The target is a bacterial thiol-disulfide isomerase/thioredoxin-like protein, or possibly one domain of it: MISVKVLGPGCKKCQTLESKVREIVSKNNIDAVVEKVTDIQEMMNYGIMMTPGLVINDQVKSFGIVPKEDQILKWLNGG

The starting binder is a nanobody (VHH) of 122 residues: QVQLQESGGGLVQAGGSLRLSCAASGSTDGILAEGWYRQAPGKEREFVATIKDPSLIDYADSVKGRFTISRDNAKNTVYLQMNSLKPEDTAVYYCAVTKLLRYRNGRLKIYWGQGTQVTVSS

Folding the sequences together gives this model.
């Protein structure tokens, strides 16, 4: 089961990323838990200085952007 | 280890300008973003500005249009140009960088400077 965290206080990019991740997980039948994280201390513990943040299995994959669907899918498949 | 040295703080009247500098030295490879945070007395440290790439810059709403972050790659130096300063901008300003930590497998770590005082009098 893949752990996916979308980090951010609820900005528009943050909401867009969260929706995109949930759609990709559902559409591709990926065994993942998607969690929205708004806690500033947890964001800083990941070293994220710009939101939204995308963390998959405790690895920061991106921050400050909304990645393209193809890239998110690659990260979910271990790439 | 990366080391950060801020400079350019001081006392300025409202409406004035200051330019902060943050020179990075030591282990500077792997820096993914640089930024400025500030902390006023009795308050939590708050975000001011971040630069991840010349094309990806973000500002706190309270400083948009007044502050400009920039980077000189040749000098490993990040600047914060602060214009139209207000008394509420009074704080210790911290330079920060985030680096990817190889031994933590995709984790980032924020490294902080010691801070520089900015005081804006009314």
């Amino acid at each position: 089961m893949i752990s996916v965290k979308v980090l951010g206080p609820g900005c528009k990019k943050c909401q867009t990323l969260e929706s995109k991740v949930r759609e990709i997980v559902s559409k591709n039948n990926i065994d993942a838990v998607v969690e929205k994280v708004t806690d500033i201390q947890e964001m800083m513990n990941y070293g994220i200085m710009m939101t939204p943040g995308l963390v998959i299995n405790d690895q920061v994959k991106s921050f400050g952007i909304v990645p393209k669907e193809d890239q998110i899918l690659k990260w979910l498949n271990g790439g | 280890q990366v080391q950060l040295q801020e400079s350019g703080g001081g006392l300025v009247q409202a409406g004035g300008s200051l330019r902060l500098s943050c020179a990075a030295s030591g282990s500077t490879d792997g820096i993914l973003a640089e930024g400025w945070y500030r902390q006023a007395p009795g308050k939590e440290r708050e975000f001011v500005a971040t630069i991840k790439d010349p094309s990806l810059i973000d500002y706190a709403d309270s400083v948009k249009g007044r502050f400009t972050i920039s980077r000189d790659n040749a000098k490993n130096t990040v600047y914060l140009q602060m214009n139209s300063l207000k008394p509420e901008d009074t704080a210790v300003y911290y330079c920060a960088v985030t680096k990817l930590l190889r031994y933590r497998n995709g984790r980032l770590k924020i490294y902080w400077g010691q801070g520089t005082q900015v005081t804006v009098s009314s």

Numbering is sequential along each chain and follows no antibody scheme. The site includes the target's helical residue M44, a loop carrying G47, M49, M50 and T51, and the strand residues V60 and F63, with D58, G64 and I65 in neighboring loops. The nanobody meets this largely nonpolar surface with its three CDR loops and part of its framework. All structures here are computed, so every effect on binding is a prediction rather than a measurement. Each mutant carries one replacement in the current lead, the best design so far, and is compared with it.

The first mutant is E34M, in CDR1, where the glutamate only grazes target M49. Binding is predicted to be about unchanged, and the starting design remains the current lead. Methionine touches M49 just as lightly. Elsewhere, binder Y37 and A96 settle against target M44 and M49, and binder K52 hydrogen-bonds to the backbone of target F63, without a net benefit.

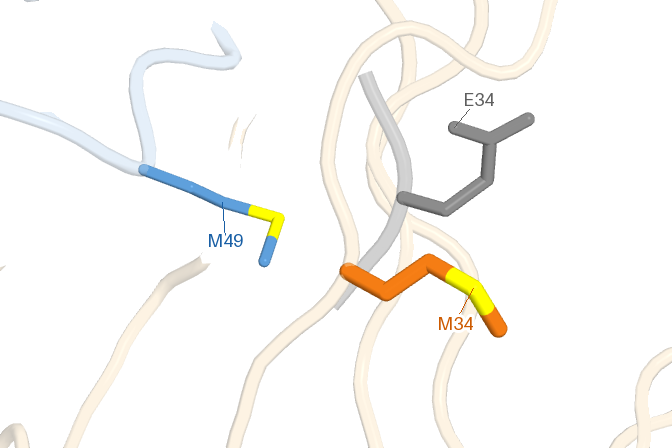
E34M beside target M49, with the old side chain gray, the new one orange and target residues blue. Only one of the repeated predictions is pictured each time, with dashes for its possible hydrogen bonds; the text follows the consensus of the predictions, so the two can differ.

In CDR2, binder D58 rests against target M50. The replacement D58I is predicted to impair binding. The mutant has no reliable placement on the target, so its contacts cannot be read. A nonpolar side chain might seem a natural partner for methionine, but isoleucine branches at its β-carbon, close to the backbone, and may fit poorly here.

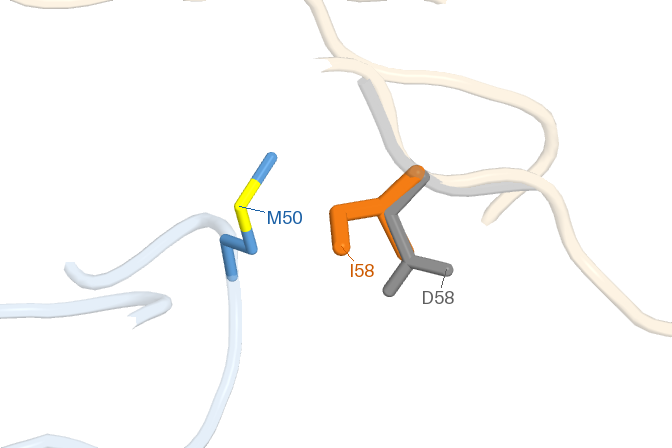
D58I superimposed on the earlier design's pose, with target M50.

T98E alters a CDR3 threonine that lies against target M49 and hydrogen-bonds to the backbone of target G47. The predicted effect is strongly negative, and no convincing complex emerges. Glutamate is longer, lacks the hydroxyl donor, and probably brings a charge into a confined, nonpolar spot.

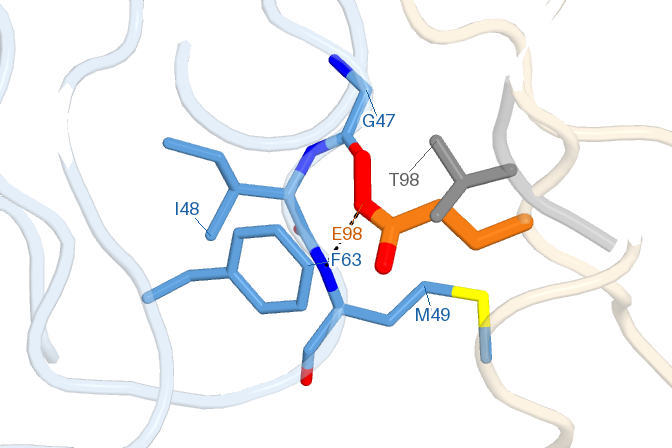
T98E with target G47, I48, M49 and F63.

Next comes L56I, at a CDR2 leucine that contacts target M50 and I65. The predicted effect is neutral. Isoleucine only brushes M50, G64 and I65, while binder Y37 gains contact with target M44. Close packing at position 56 may therefore be dispensable, or the gain elsewhere may offset its loss.

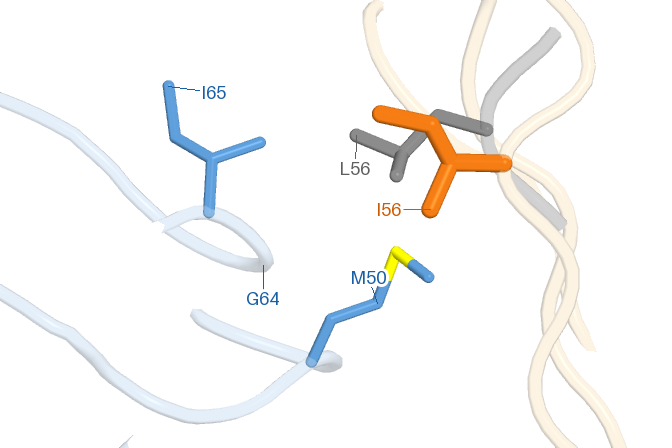
L56I with target M50, G64 and I65.

Binder G35, in CDR1, makes only slight contact with target M49. G35V is predicted to impair binding severely, and the mutant's position on the target becomes uncertain. Glycine has no side chain, so its value may lie in the room it leaves for M49.

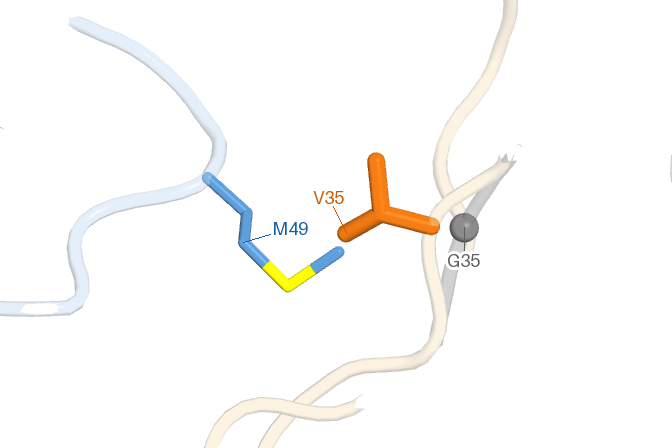
G35V overlaid on the earlier design's pose, with target M49.

T98Y returns to the threonine that contacts target M49 and the G47 backbone. Predicted binding is impaired, though less than with glutamate, and again there is no dependable model of the complex. Tyrosine keeps a hydroxyl but holds it at the far end of a ring. Both results suggest that the position needs a short side chain.

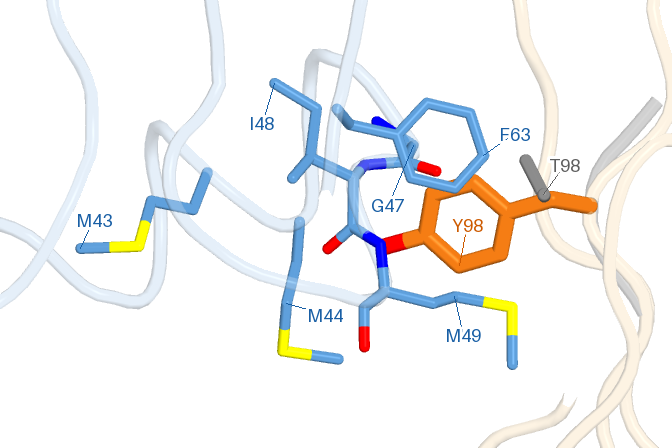
T98Y placed on the earlier design's pose, with target M43, M44, G47, I48, M49 and F63.

The CDR3 residue L108 nestles against target G47, V60 and F63. With L108I, the predicted effect is negative and the binding arrangement is left in doubt. The two side chains are isomers, so the likely cause is shape: moving the branch toward the backbone may spoil the fit to this patch.

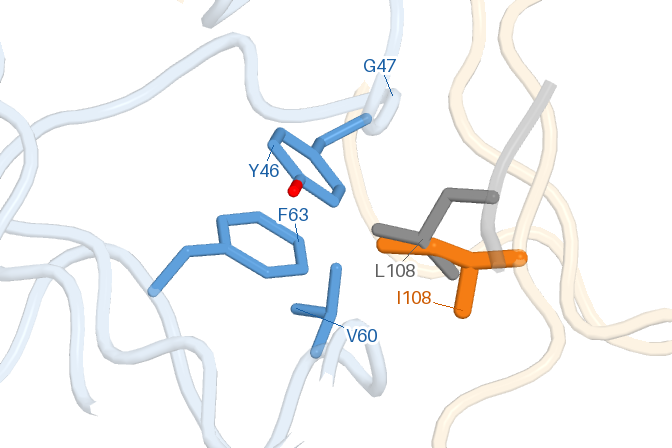
L108I with target Y46, G47, V60 and F63.

G106A adds a methyl group to a CDR3 residue whose backbone hydrogen-bonds to that of target V60. Little change in binding is predicted. Alanine keeps no persistent contact with the target, while binder Y37 picks up target M44. The backbone bond appears expendable, at least alongside that gain.

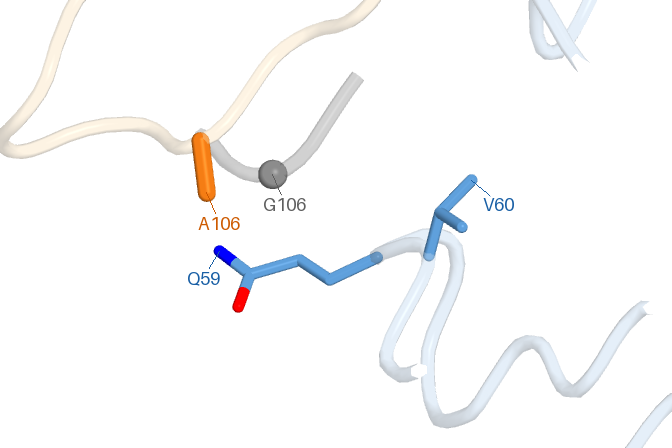
G106A with target Q59 and V60.

L108E puts a carboxylate in place of the leucine that touches target G47, V60 and F63. This is predicted to impair binding sharply, and the mutant finds no well-defined position. Shielding a charge from water against nonpolar groups is costly, which may explain why glutamate fares worse than isoleucine.

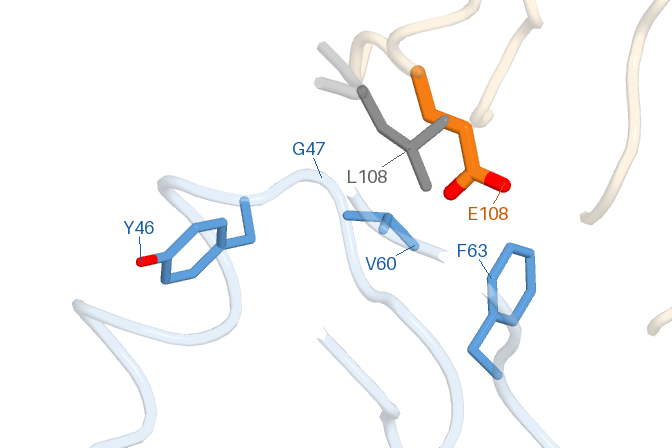
L108E with target Y46, G47, V60 and F63.

At the base of CDR3, A96 lightly touches target M49. The predicted effect of A96I is negative. With no trustworthy complex to inspect, the reason is an inference: the larger side chain may crowd the space around M49, as valine may at position 35.

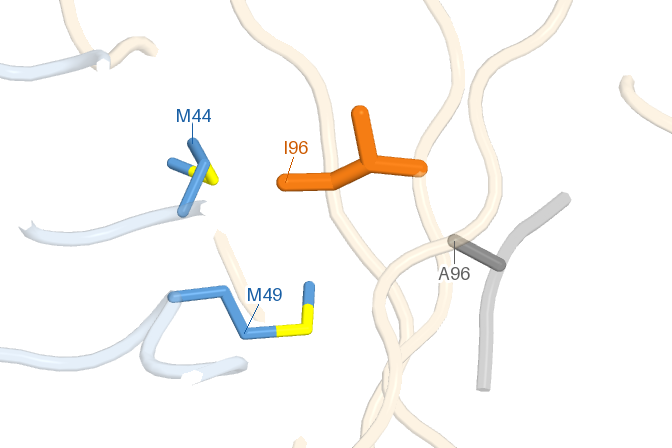
A96I with target M44 and M49.

R107K exchanges one basic residue for another in CDR3, where the arginine just reaches target D58. Predicted binding stays about level. Lysine forms no lasting contact with the target, suggesting that the arginine's glancing touch contributes little in this design.

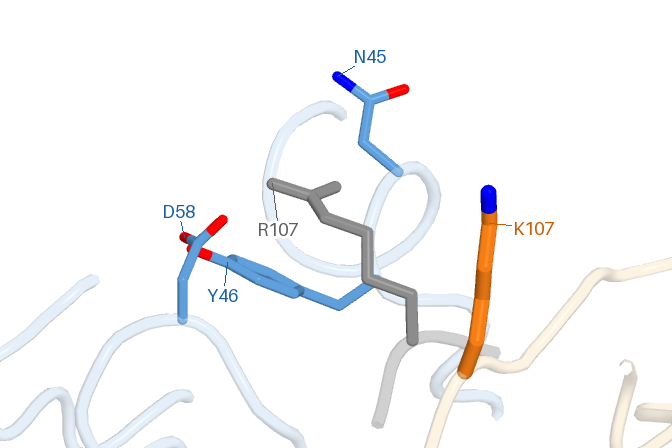
R107K with target N45, Y46 and D58.

D58V revisits the binder aspartate that lies against target M50. A large loss of binding is predicted, with no credible placement of the mutant. Valine is smaller than isoleucine yet fares worse, so size alone is an unlikely explanation. Both are β-branched, and neither has a side chain that can form hydrogen bonds.

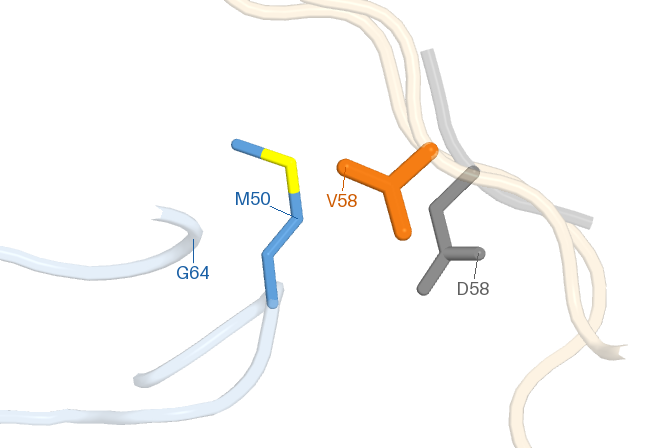
Binder D58V with target M50 and G64.

In CDR1, L32 leans on target F63, and L32F sets a second aromatic ring there. The predicted effect is markedly negative, and the complex cannot be modeled with confidence. Rings can pack well together, but this one may be too broad and rigid for the space leucine fills.

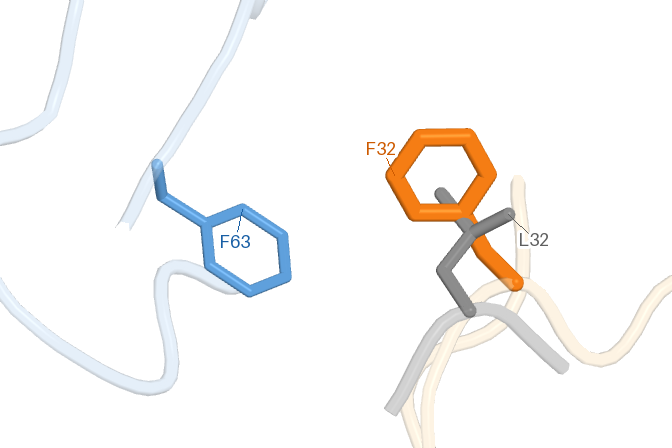
L32F with target F63.

K52Y replaces a CDR2 lysine that lies against target M50 and F63. It is predicted to impair binding greatly, leaving no reliable view of the contacts. Lysine's flexible hydrocarbon stem can follow a nonpolar surface while its tip remains free for polar partners, and a tyrosine ring probably cannot take the same path.

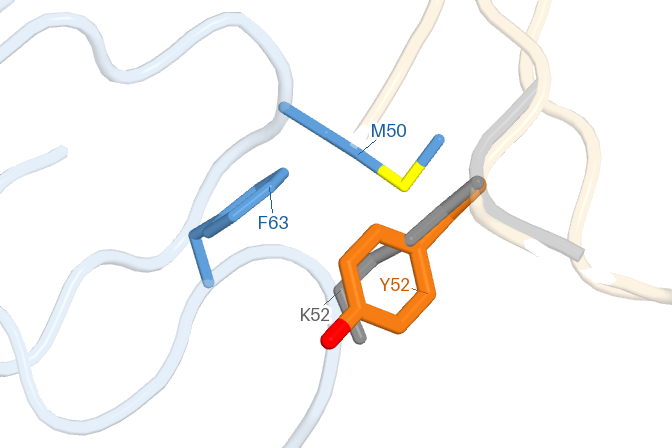
K52Y superimposed on the earlier design's pose, with target M50 and F63.

The CDR3 residue N105 skims target D58 and Q59. N105P is predicted to improve binding, and this mutant becomes the current lead. Proline itself only grazes Q59, but nearby binder R107 gains a hydrogen bond to the backbone of target D58. Because proline restricts backbone rotation, the benefit plausibly comes from holding the loop in a suitable shape.

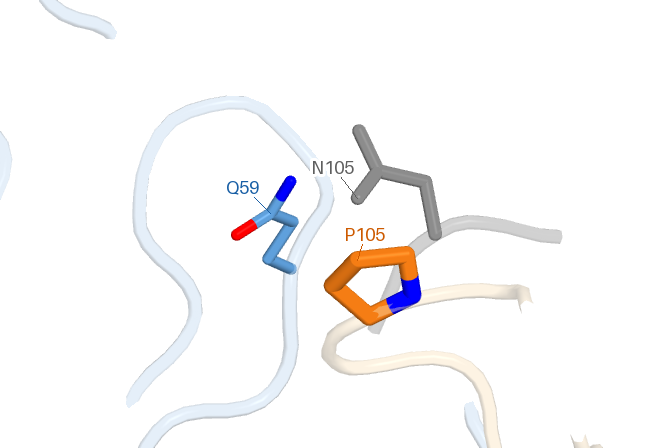
N105P with target Q59.

With P105 retained, E34L changes the glutamate at the edge of target M49. The predicted effect is negligible, and the replacement is not kept. Leucine also makes only faint contact with M49, although binder K52 gains a hydrogen bond to the backbone of target F63. Together with E34M, this suggests that position 34 is tolerant because it hardly engages the target.

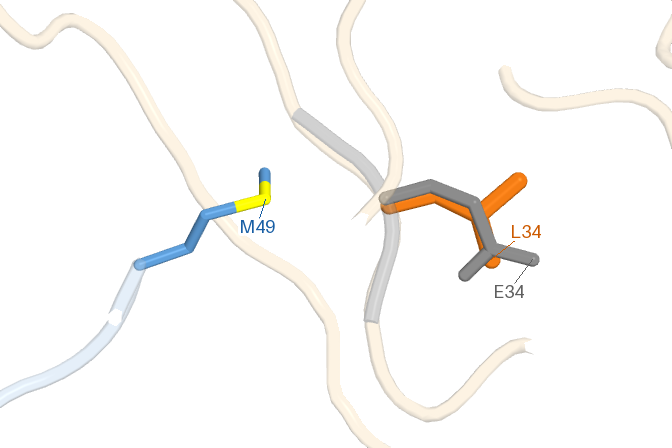
E34L with target M49.

G35I, also made in the N105P lead, replaces the glycine that borders target M49. The predicted effect is heavily negative, and no clear binding arrangement is found. Isoleucine thus behaves like valine, supporting the idea that branched bulk here obstructs M49 or disturbs the nanobody's local structure.

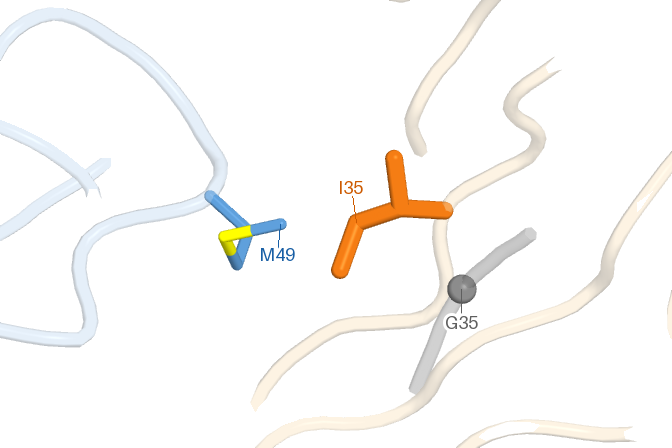
G35I with target M49.

D58Q places glutamine at the binder aspartate that contacts target M50. It is predicted to improve binding greatly and becomes the current lead, with P105 still in place. Glutamine keeps the contact with M50 and hydrogen-bonds to both the backbone and the side chain of target T51. Elsewhere, binder Y37 gains contact with target I40, and binder T98 loses contact with target F63. The longer, neutral side chain probably succeeds by lying along M50 while its amide reaches T51, a combination unavailable to isoleucine or valine.

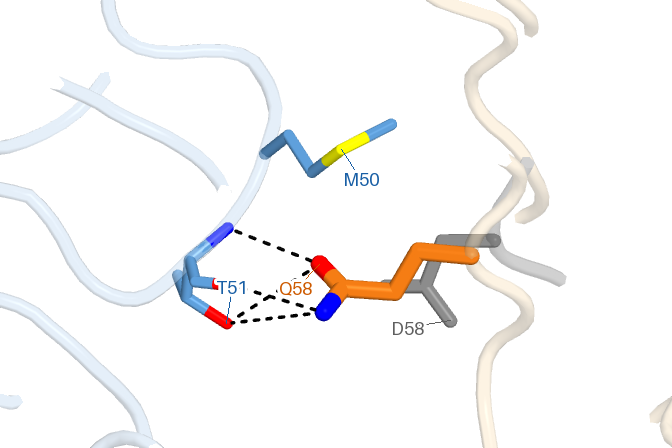
Binder D58Q with target M50 and T51.

The best design overall carries N105P and D58Q. It has a confidently modeled interface and is predicted to bind far better than the starting nanobody.

Its sequence is: QVQLQESGGGLVQAGGSLRLSCAASGSTDGILAEGWYRQAPGKEREFVATIKDPSLIQYADSVKGRFTISRDNAKNTVYLQMNSLKPEDTAVYYCAVTKLLRYRPGRLKIYWGQGTQVTVSS

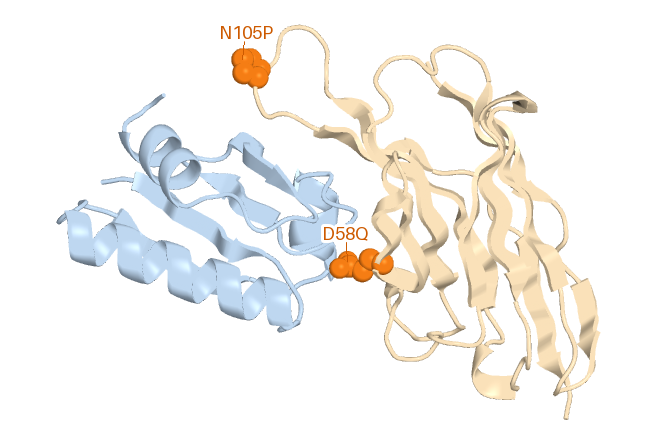
The final complex, with the target pale blue, the binder pale orange and side chains that differ from the start as orange spheres.

For this target, the predictions favor a close fit around M49, M50 and F63, supported by hydrogen bonds to exposed backbone. Near target M49, they favor small binder residues: glycine at 35, alanine at 96 and threonine at 98, which also bonds to target G47. Target F63 is best met by binder L32, L108 and the flexible K52. Binder Y37, T50, I110 and W112 complete the modeled contacts around target M44 and M49, although their importance is untested.

The predicted gains come from glutamine at binder position 58, where a polar tip reaches target T51, and proline at 105, which may steady CDR3. Binder positions 34, 56, 106 and 107 tolerate the replacements tried. The predictions argue against added bulk at 35, 96 and 98, aromatic rings at 32 and 52, negative charge at 98 and 108, and β-branched nonpolar residues at 58 and 108. Although the site is largely nonpolar, the models favor matching its shape and its hydrogen-bonding groups over simply adding hydrophobic side chains.